Student: The target is a bacterial ubiquitin Mut7-C domain-containing protein, with this sequence: MVKVKLHLHLARFGEMGNKEFTINYEENMTLESLLKKLRIPKEEVGMFVVNGRWQDKNYIILDKDSIEIFPVYLGG

The starting binder is this nanobody: QVQLQESGGGLVQAGGSLTLSCAVSGLTDSDSLAGWFRQAPGKEREFVAAIGIFSPPTYYTDSVKGRFTISRDNAKNTVFLQMNSLKPEDTAVYYCAAGEKVYSYRYGGPKINEYWGQGTQVTVSS

The two are predicted to dock like this:
């Protein structure tokens, strides 16, 4: 199982509208492919944090990872 | 060589304020971020706030938004975290961190090089 937290307005893409949820582990799934699975437009994502570390979109997700996704900043 | 030097931690009563500082040197990429992560006893390290080194944006985790403000002083290459309305739940070791976004030909795309400070303790008493 992989933990996912969607920050700010990205929460609208969460399972049942929840900002925090889990998904099944899939071999060779990247953060970019996770966005596609969640129907999150890549243009809305500003950064990823995985297990308390910054990561890029090409990071390959491991089982039991904790992933946080932040939107591009849209305000002052 | 990227170097991070943090300061400003301490003991404060709930409702109080602290300012953390992090001197950041050696970053060369305009897409670099600097910011703060924290780790409370018995918990995993979590993201707190980040700011672009050479240009905005800013990012905050939900639990600190409206209470914490991240800023930078370009002349001193220093990032600040102003922490207001502190709560006991904010007690943690705060780590300054930098994320340098670089293109890697071997990796075939963008990659994050990360750098970490040694941490500074913030303790909020009830």
């Amino acid at each position: 199982m992989v933990k996912v937290k969607l920050h700010l307005h990205l929460a609208r893409f969460g399972e049942m509208g929840n900002k925090e949820f889990t998904i099944n582990y899939e071999e060779n799934m990247t953060l970019e492919s996770l966005l596609k699975k969640l129907r999150i437009p890549k243009e809305e994502v500003g950064m990823f944090v995985v297990n308390g570390r910054w990561q890029d979109k090409n990071y390959i997700i491991l089982d039991k990872d904790s992933i946080e996704i932040f939107p591009v900043y849209l305000g002052g | 060589q990227v170097q991070l030097q943090e300061s400003g931690g301490g003991l404060v009563q709930a409702g109080g304020s602290l300012t953390l500082s992090c001197a950041v040197s050696g970053l060369t990429d305009s897409d670099s971020l600097a910011g703060w992560f924290r780790q409370a006893p018995g918990k995993e390290r979590e993201f707190v706030a980040a700011i672009g080194i050479f240009s905005p944006p800013t990012y905050y985790t939900d639990s600190v938004k409206g209470r914490f403000t991240i800023s930078r002083d370009n002349a001193k290459n220093t990032v600040f975290l102003q922490m207001n309305s502190l709560k006991p739940e904010d007690t943690a070791v705060y780590y300054c961190a930098a994320g340098e976004k670089v293109y890697s030909y071997r990796y075939g795309g963008p990659k994050i090089n990360e750098y970490w400070g040694q941490g500074t303790q913030v303790t909020v008493s009830s």

Tutor: Every structure here is generated by a model, and the effects on binding are predicted from those interfaces rather than measured.

Student: Numbering straight along each chain, the first candidate has G35N in the nanobody's CDR1. What happens?

Tutor: The predicted effect is strongly negative. G35 only grazes the target's W54, and with asparagine there the model finds no convincing way to dock the binder. Glycine has no side chain, so a plausible reading is that the new one takes up room the tryptophan needs. The starting design remains our template, the best design so far and the base for the next mutation.

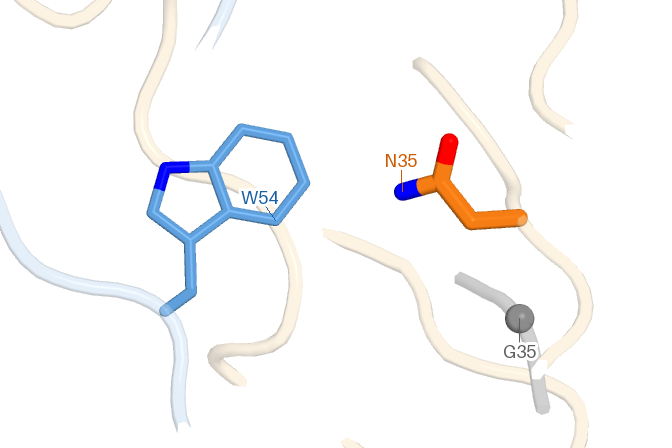
G35N beside the target's W54, with the old residue in gray, the new one in orange and the target in blue. In every panel, a dashed line is a polar contact in that particular model; only those that persist from model to model count as bonds in the text.

Student: What about L33T, also in CDR1?

Tutor: That has a negative predicted effect. L33 packs against the target's W54, and threonine still does, while a backbone hydrogen bond appears between the binder's T58 and the target's Y73. Threonine is shorter and more polar, so it probably covers the indole ring less well. We keep leucine.

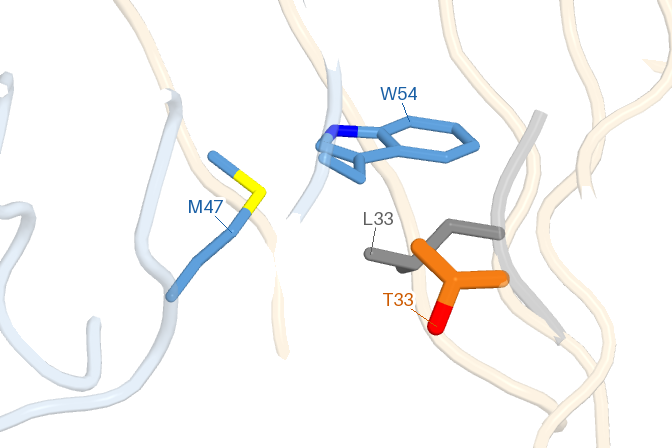
L33T with the target's M47 and W54.

Student: Suppose we combine G35Y, A50M in CDR2 and Y107F in CDR3.

Tutor: Together their predicted effect is sharply negative, and no reliable complex emerges. In the template, G35 and A50 both lie at the fringe of the target's W54, while Y107 hydrogen bonds to its D56 and to the backbone of N58. The candidate adds bulk beside the tryptophan and removes the tyrosine hydroxyl. Crowding seems likely, but we can't divide the blame, and none of the three is kept.

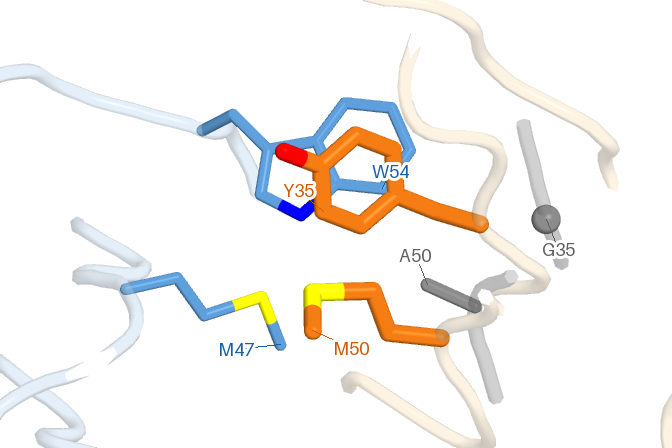
G35Y and A50M near the target's M47 and W54, with the variant laid onto the template's pose.

Student: And Y107E by itself?

Tutor: The predicted effect is neutral. Tyrosine's hydrogen bonds and its packing against the target's N58 disappear, and glutamate makes no lasting contact in their place. Those interactions apparently contribute less than their appearance suggests. With nothing gained, Y107 stays.

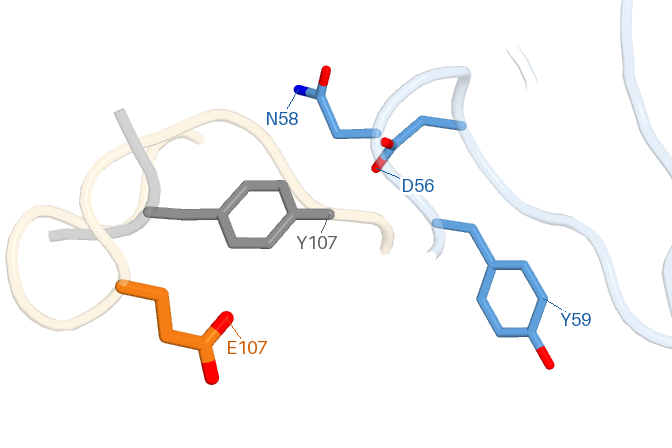
Y107E with the target's D56, N58 and Y59.

Student: What does G99R in CDR3 do?

Tutor: Here the predicted effect is positive. Glycine hardly reaches the target's W54, whereas arginine packs against it, and the binder's F37 gains contact with the target's R53. Arginine's long chain and flat guanidinium group both suit an aromatic surface, so it may be covering a part of the ring that was left open. This candidate becomes the template.

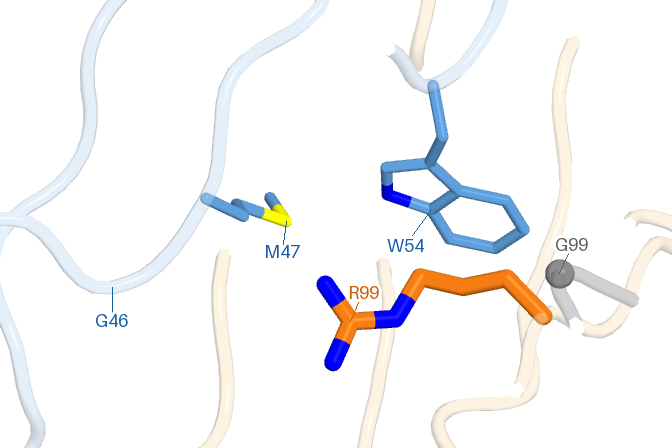
G99R with the target's G46, M47 and W54.

Student: How about G35M with Y107N and I112R, both in CDR3?

Tutor: The set has a strongly negative predicted effect, with no dependable binding pose. The template's Y107 rests on the target's N58, and its I112 on Q55 and D56. An arginine near that aspartate might look attractive, but we can't judge it separately. Once again a side chain replaces G35 next to the target's W54, which makes that mutation a suspect. The template is unchanged.

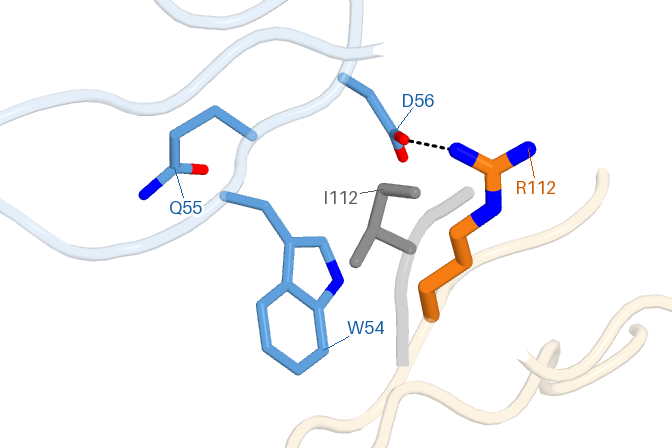
I112R with the target's W54, Q55 and D56.

Student: What if L33 becomes valine, L33V?

Tutor: The predicted effect comes out negative. Where leucine packs on the target's W54, valine only brushes it. Valine is nonpolar, so polarity can't explain both this result and the threonine one. Both residues are short and branch close to the backbone, which suggests that leucine's reach matters. L33 stays.

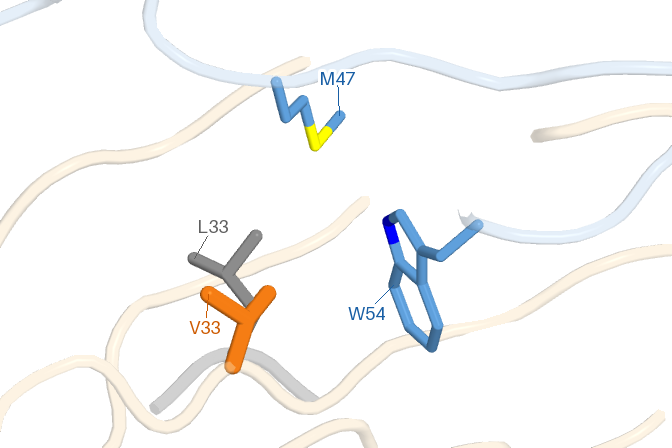
L33V with the target's M47 and W54.

Student: Next is E114N, in CDR3.

Tutor: Its predicted effect is positive. Glutamate forms a salt bridge with the target's R53. Asparagine gives that up, but packs on R53 and W54 and hydrogen bonds to the W54 backbone. The binder's I112 now packs on W54 too. An exposed salt bridge competes with water and is often worth little, so the closer fit plausibly outweighs it. N114 joins R99 in the template.

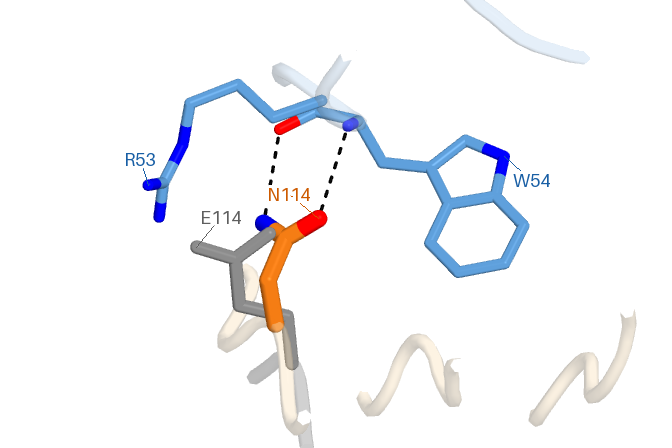
E114N with the target's R53 and W54.

Student: What does G35Y do alone, on this template?

Tutor: It has a heavily negative predicted effect. Glycine's light touch on the target's W54 gives way to a complex the model cannot place with confidence. Asparagine and tyrosine each do this unaided, and methionine does it in company. Their chemistry differs widely, so lack of space is the simplest explanation. We keep G35.

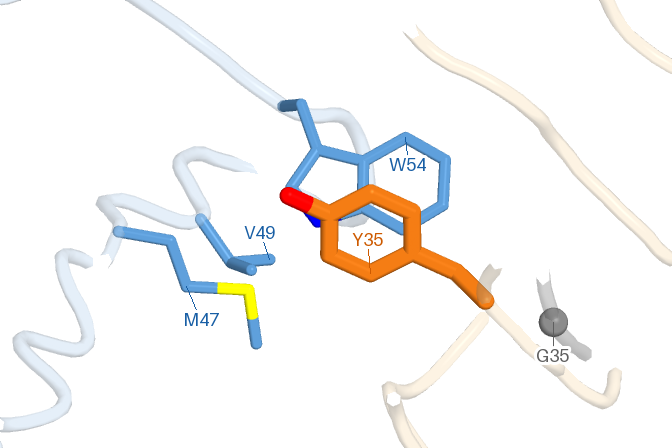
G35Y near the target's M47, V49 and W54, with the variant laid onto the template's pose.

Student: What about P57A, T58I and Y59W together in CDR2?

Tutor: For the trio, the predicted effect is positive. Alanine packs on the target's Y73 as proline did, and position 58 still only skims that residue. Tryptophan keeps the tyrosine's packing on the target's M47 and F70 and adds a hydrogen bond to the backbone of P71. A broad ring with an NH donor suits a nonpolar patch bordered by a backbone carbonyl. That could explain the gain, but no candidate isolates Y59W. All three enter the template.

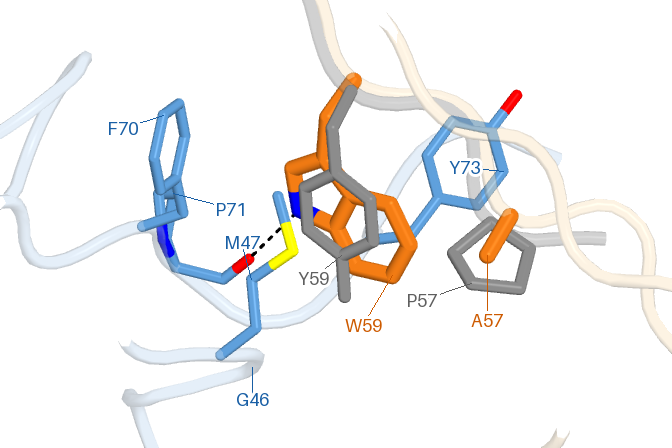
Y59W and P57A with the target's G46, M47, F70, P71 and Y73.

Student: And if we return to position 114 with N114R?

Tutor: The predicted effect is essentially nil. Arginine retains the packing on the target's W54 and the hydrogen bond to its backbone. It adds a hydrogen bond to Q55 but no longer packs on R53. Meanwhile the binder's I112 loses its packing on W54 and its backbone hydrogen bond to D56. The gains and losses seem to cancel, and N114 stays.

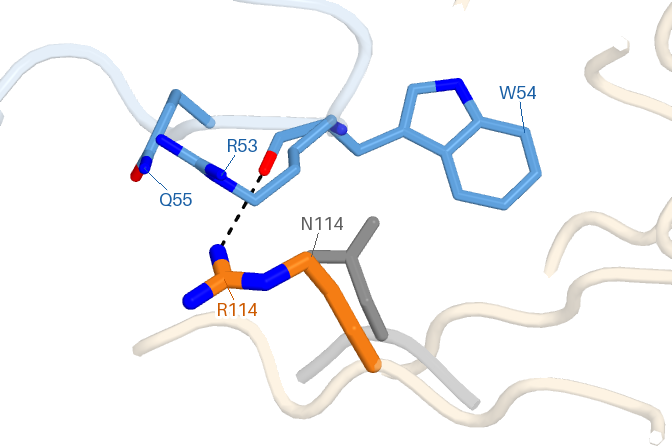
N114R with the target's R53, W54 and Q55.

Student: How does A97N in CDR3 fare?

Tutor: The predicted effect is strongly negative. Alanine packs on the target's W54, and asparagine hydrogen bonds to it instead. The surrounding contacts rearrange: the binder's F47 leaves the target's M47 and V49 for W54, while its L33 picks up M47 and its F37 picks up V49. The binder's D62 also loses a salt bridge with the target's K5. I infer that a larger, polar residue shifts the whole fit, at a cost the hydrogen bond cannot repay. We keep A97.

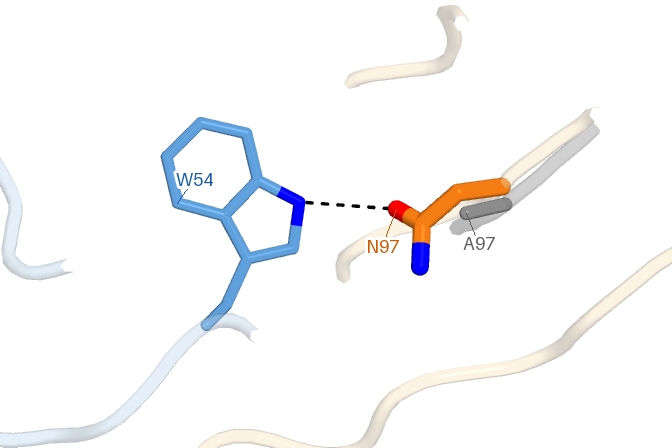
A97N beside the target's W54.

Student: What about A97P, R99E and Y107V, all in CDR3?

Tutor: That combination's predicted effect is also very negative. Positions 97 and 99 still pack on the target's W54, but valine drops the tyrosine's contacts with D56 and N58. The binder's I112 comes off W54, and its A50 gains packing on the target's M47. Since Y107E loses similar contacts at little cost, proline may be distorting the backbone, or glutamate may suit the ring poorly. The contacts don't settle it, and the template stands.

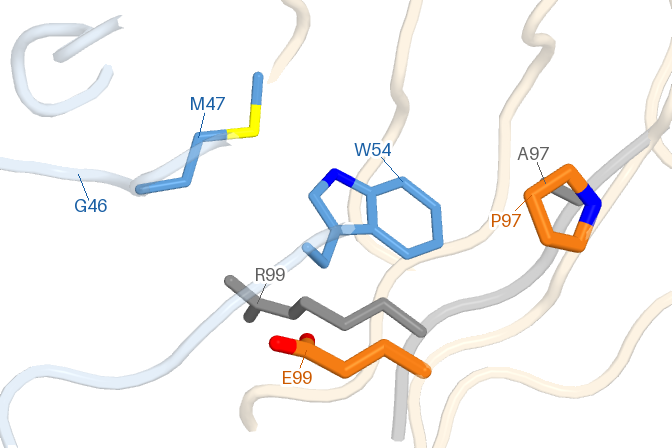
R99E and A97P with the target's G46, M47 and W54.

Student: What happens with K111G in CDR3?

Tutor: The predicted effect is negligible. Lysine makes only glancing contact with the target's D56, as does glycine. Despite the opposite charges, there is no salt bridge to lose. The template keeps K111.

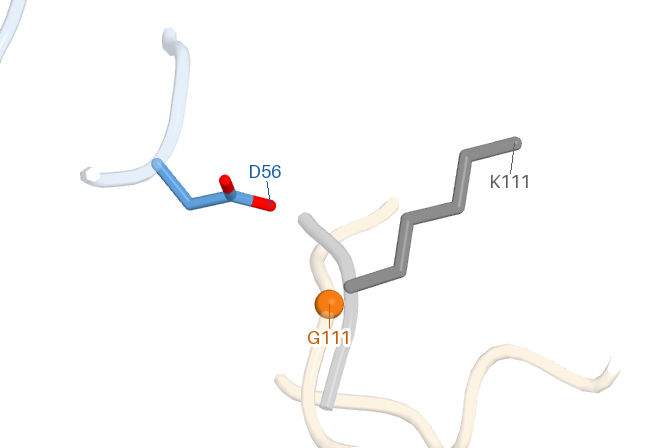
K111G near the target's D56.

Student: And P56I in CDR2?

Tutor: This has a neutral predicted effect. Proline and isoleucine both pack on the target's Y73, and either nonpolar side chain seems adequate against that ring. P56 stays.

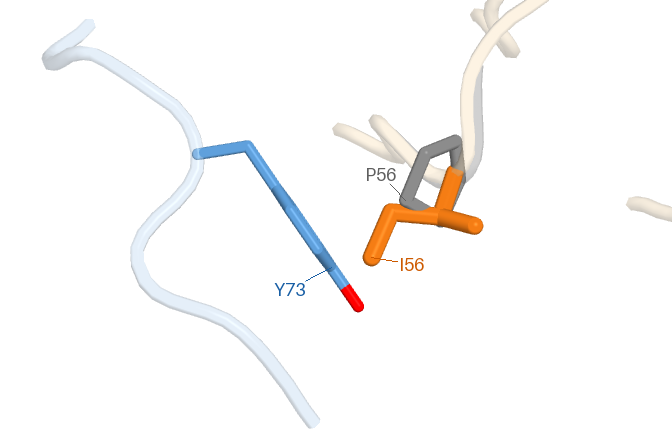
P56I beside the target's Y73.

Student: What about I58L, in the same loop?

Tutor: The predicted effect is again about zero. Leucine packs on the target's Y73, which isoleucine scarcely reaches, yet the added contact brings no clear benefit. We keep I58.

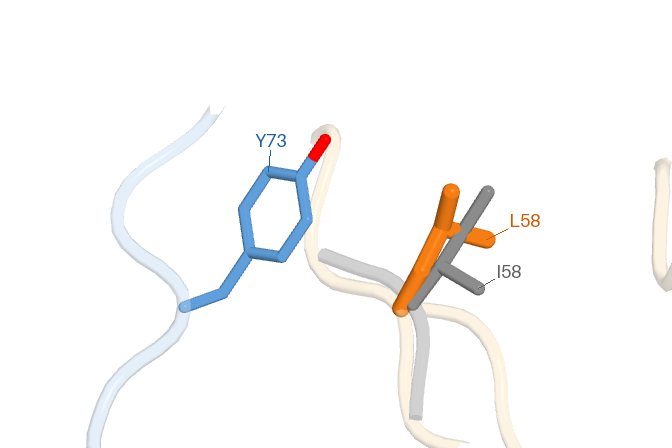
I58L beside the target's Y73.

Student: So which design is best overall?

Tutor: The template carrying G99R, E114N, P57A, T58I and Y59W. Its predicted binding is far better than the starting design's, and its interface is modelled with confidence. Its sequence is: QVQLQESGGGLVQAGGSLTLSCAVSGLTDSDSLAGWFRQAPGKEREFVAAIGIFSPAIWYTDSVKGRFTISRDNAKNTVFLQMNSLKPEDTAVYYCAAREKVYSYRYGGPKINNYWGQGTQVTVSS

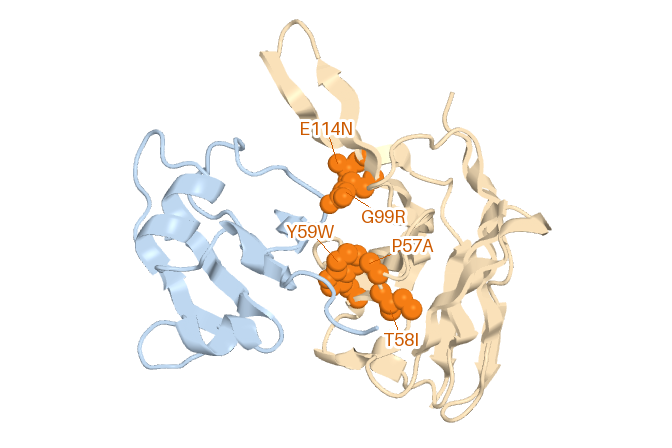
The whole final complex, with the target in pale blue, the binder in pale orange and the side chains that differ from the start as orange spheres.

Student: What does this target want from a binder?

Tutor: Above all, the predictions favor a close fit around the target's W54, supplied by the binder's L33, F37, A97, R99, I112 and N114. They favor leucine's reach at 33, a small alanine at 97, a long arginine at 99 and no side chain at 35. At 114, asparagine or arginine bonding to the W54 backbone is preferable to glutamate pairing with the target's R53.

Nearby, the binder's aromatic F47 and W59 cover the target's nonpolar patch of M47, V49 and F70, with W59 also bonding to the P71 backbone. The binder's D62 pairs with the target's K5 and K19, and its R45 bonds to the G52 backbone, though no candidate tests D62, R45 or F47. Binder positions 56, 58, 107 and 111 tolerate the single mutations tried.

The predictions argue against adding bulk at 35, shortening L33, or putting a larger polar residue at 97, even one that makes a new hydrogen bond.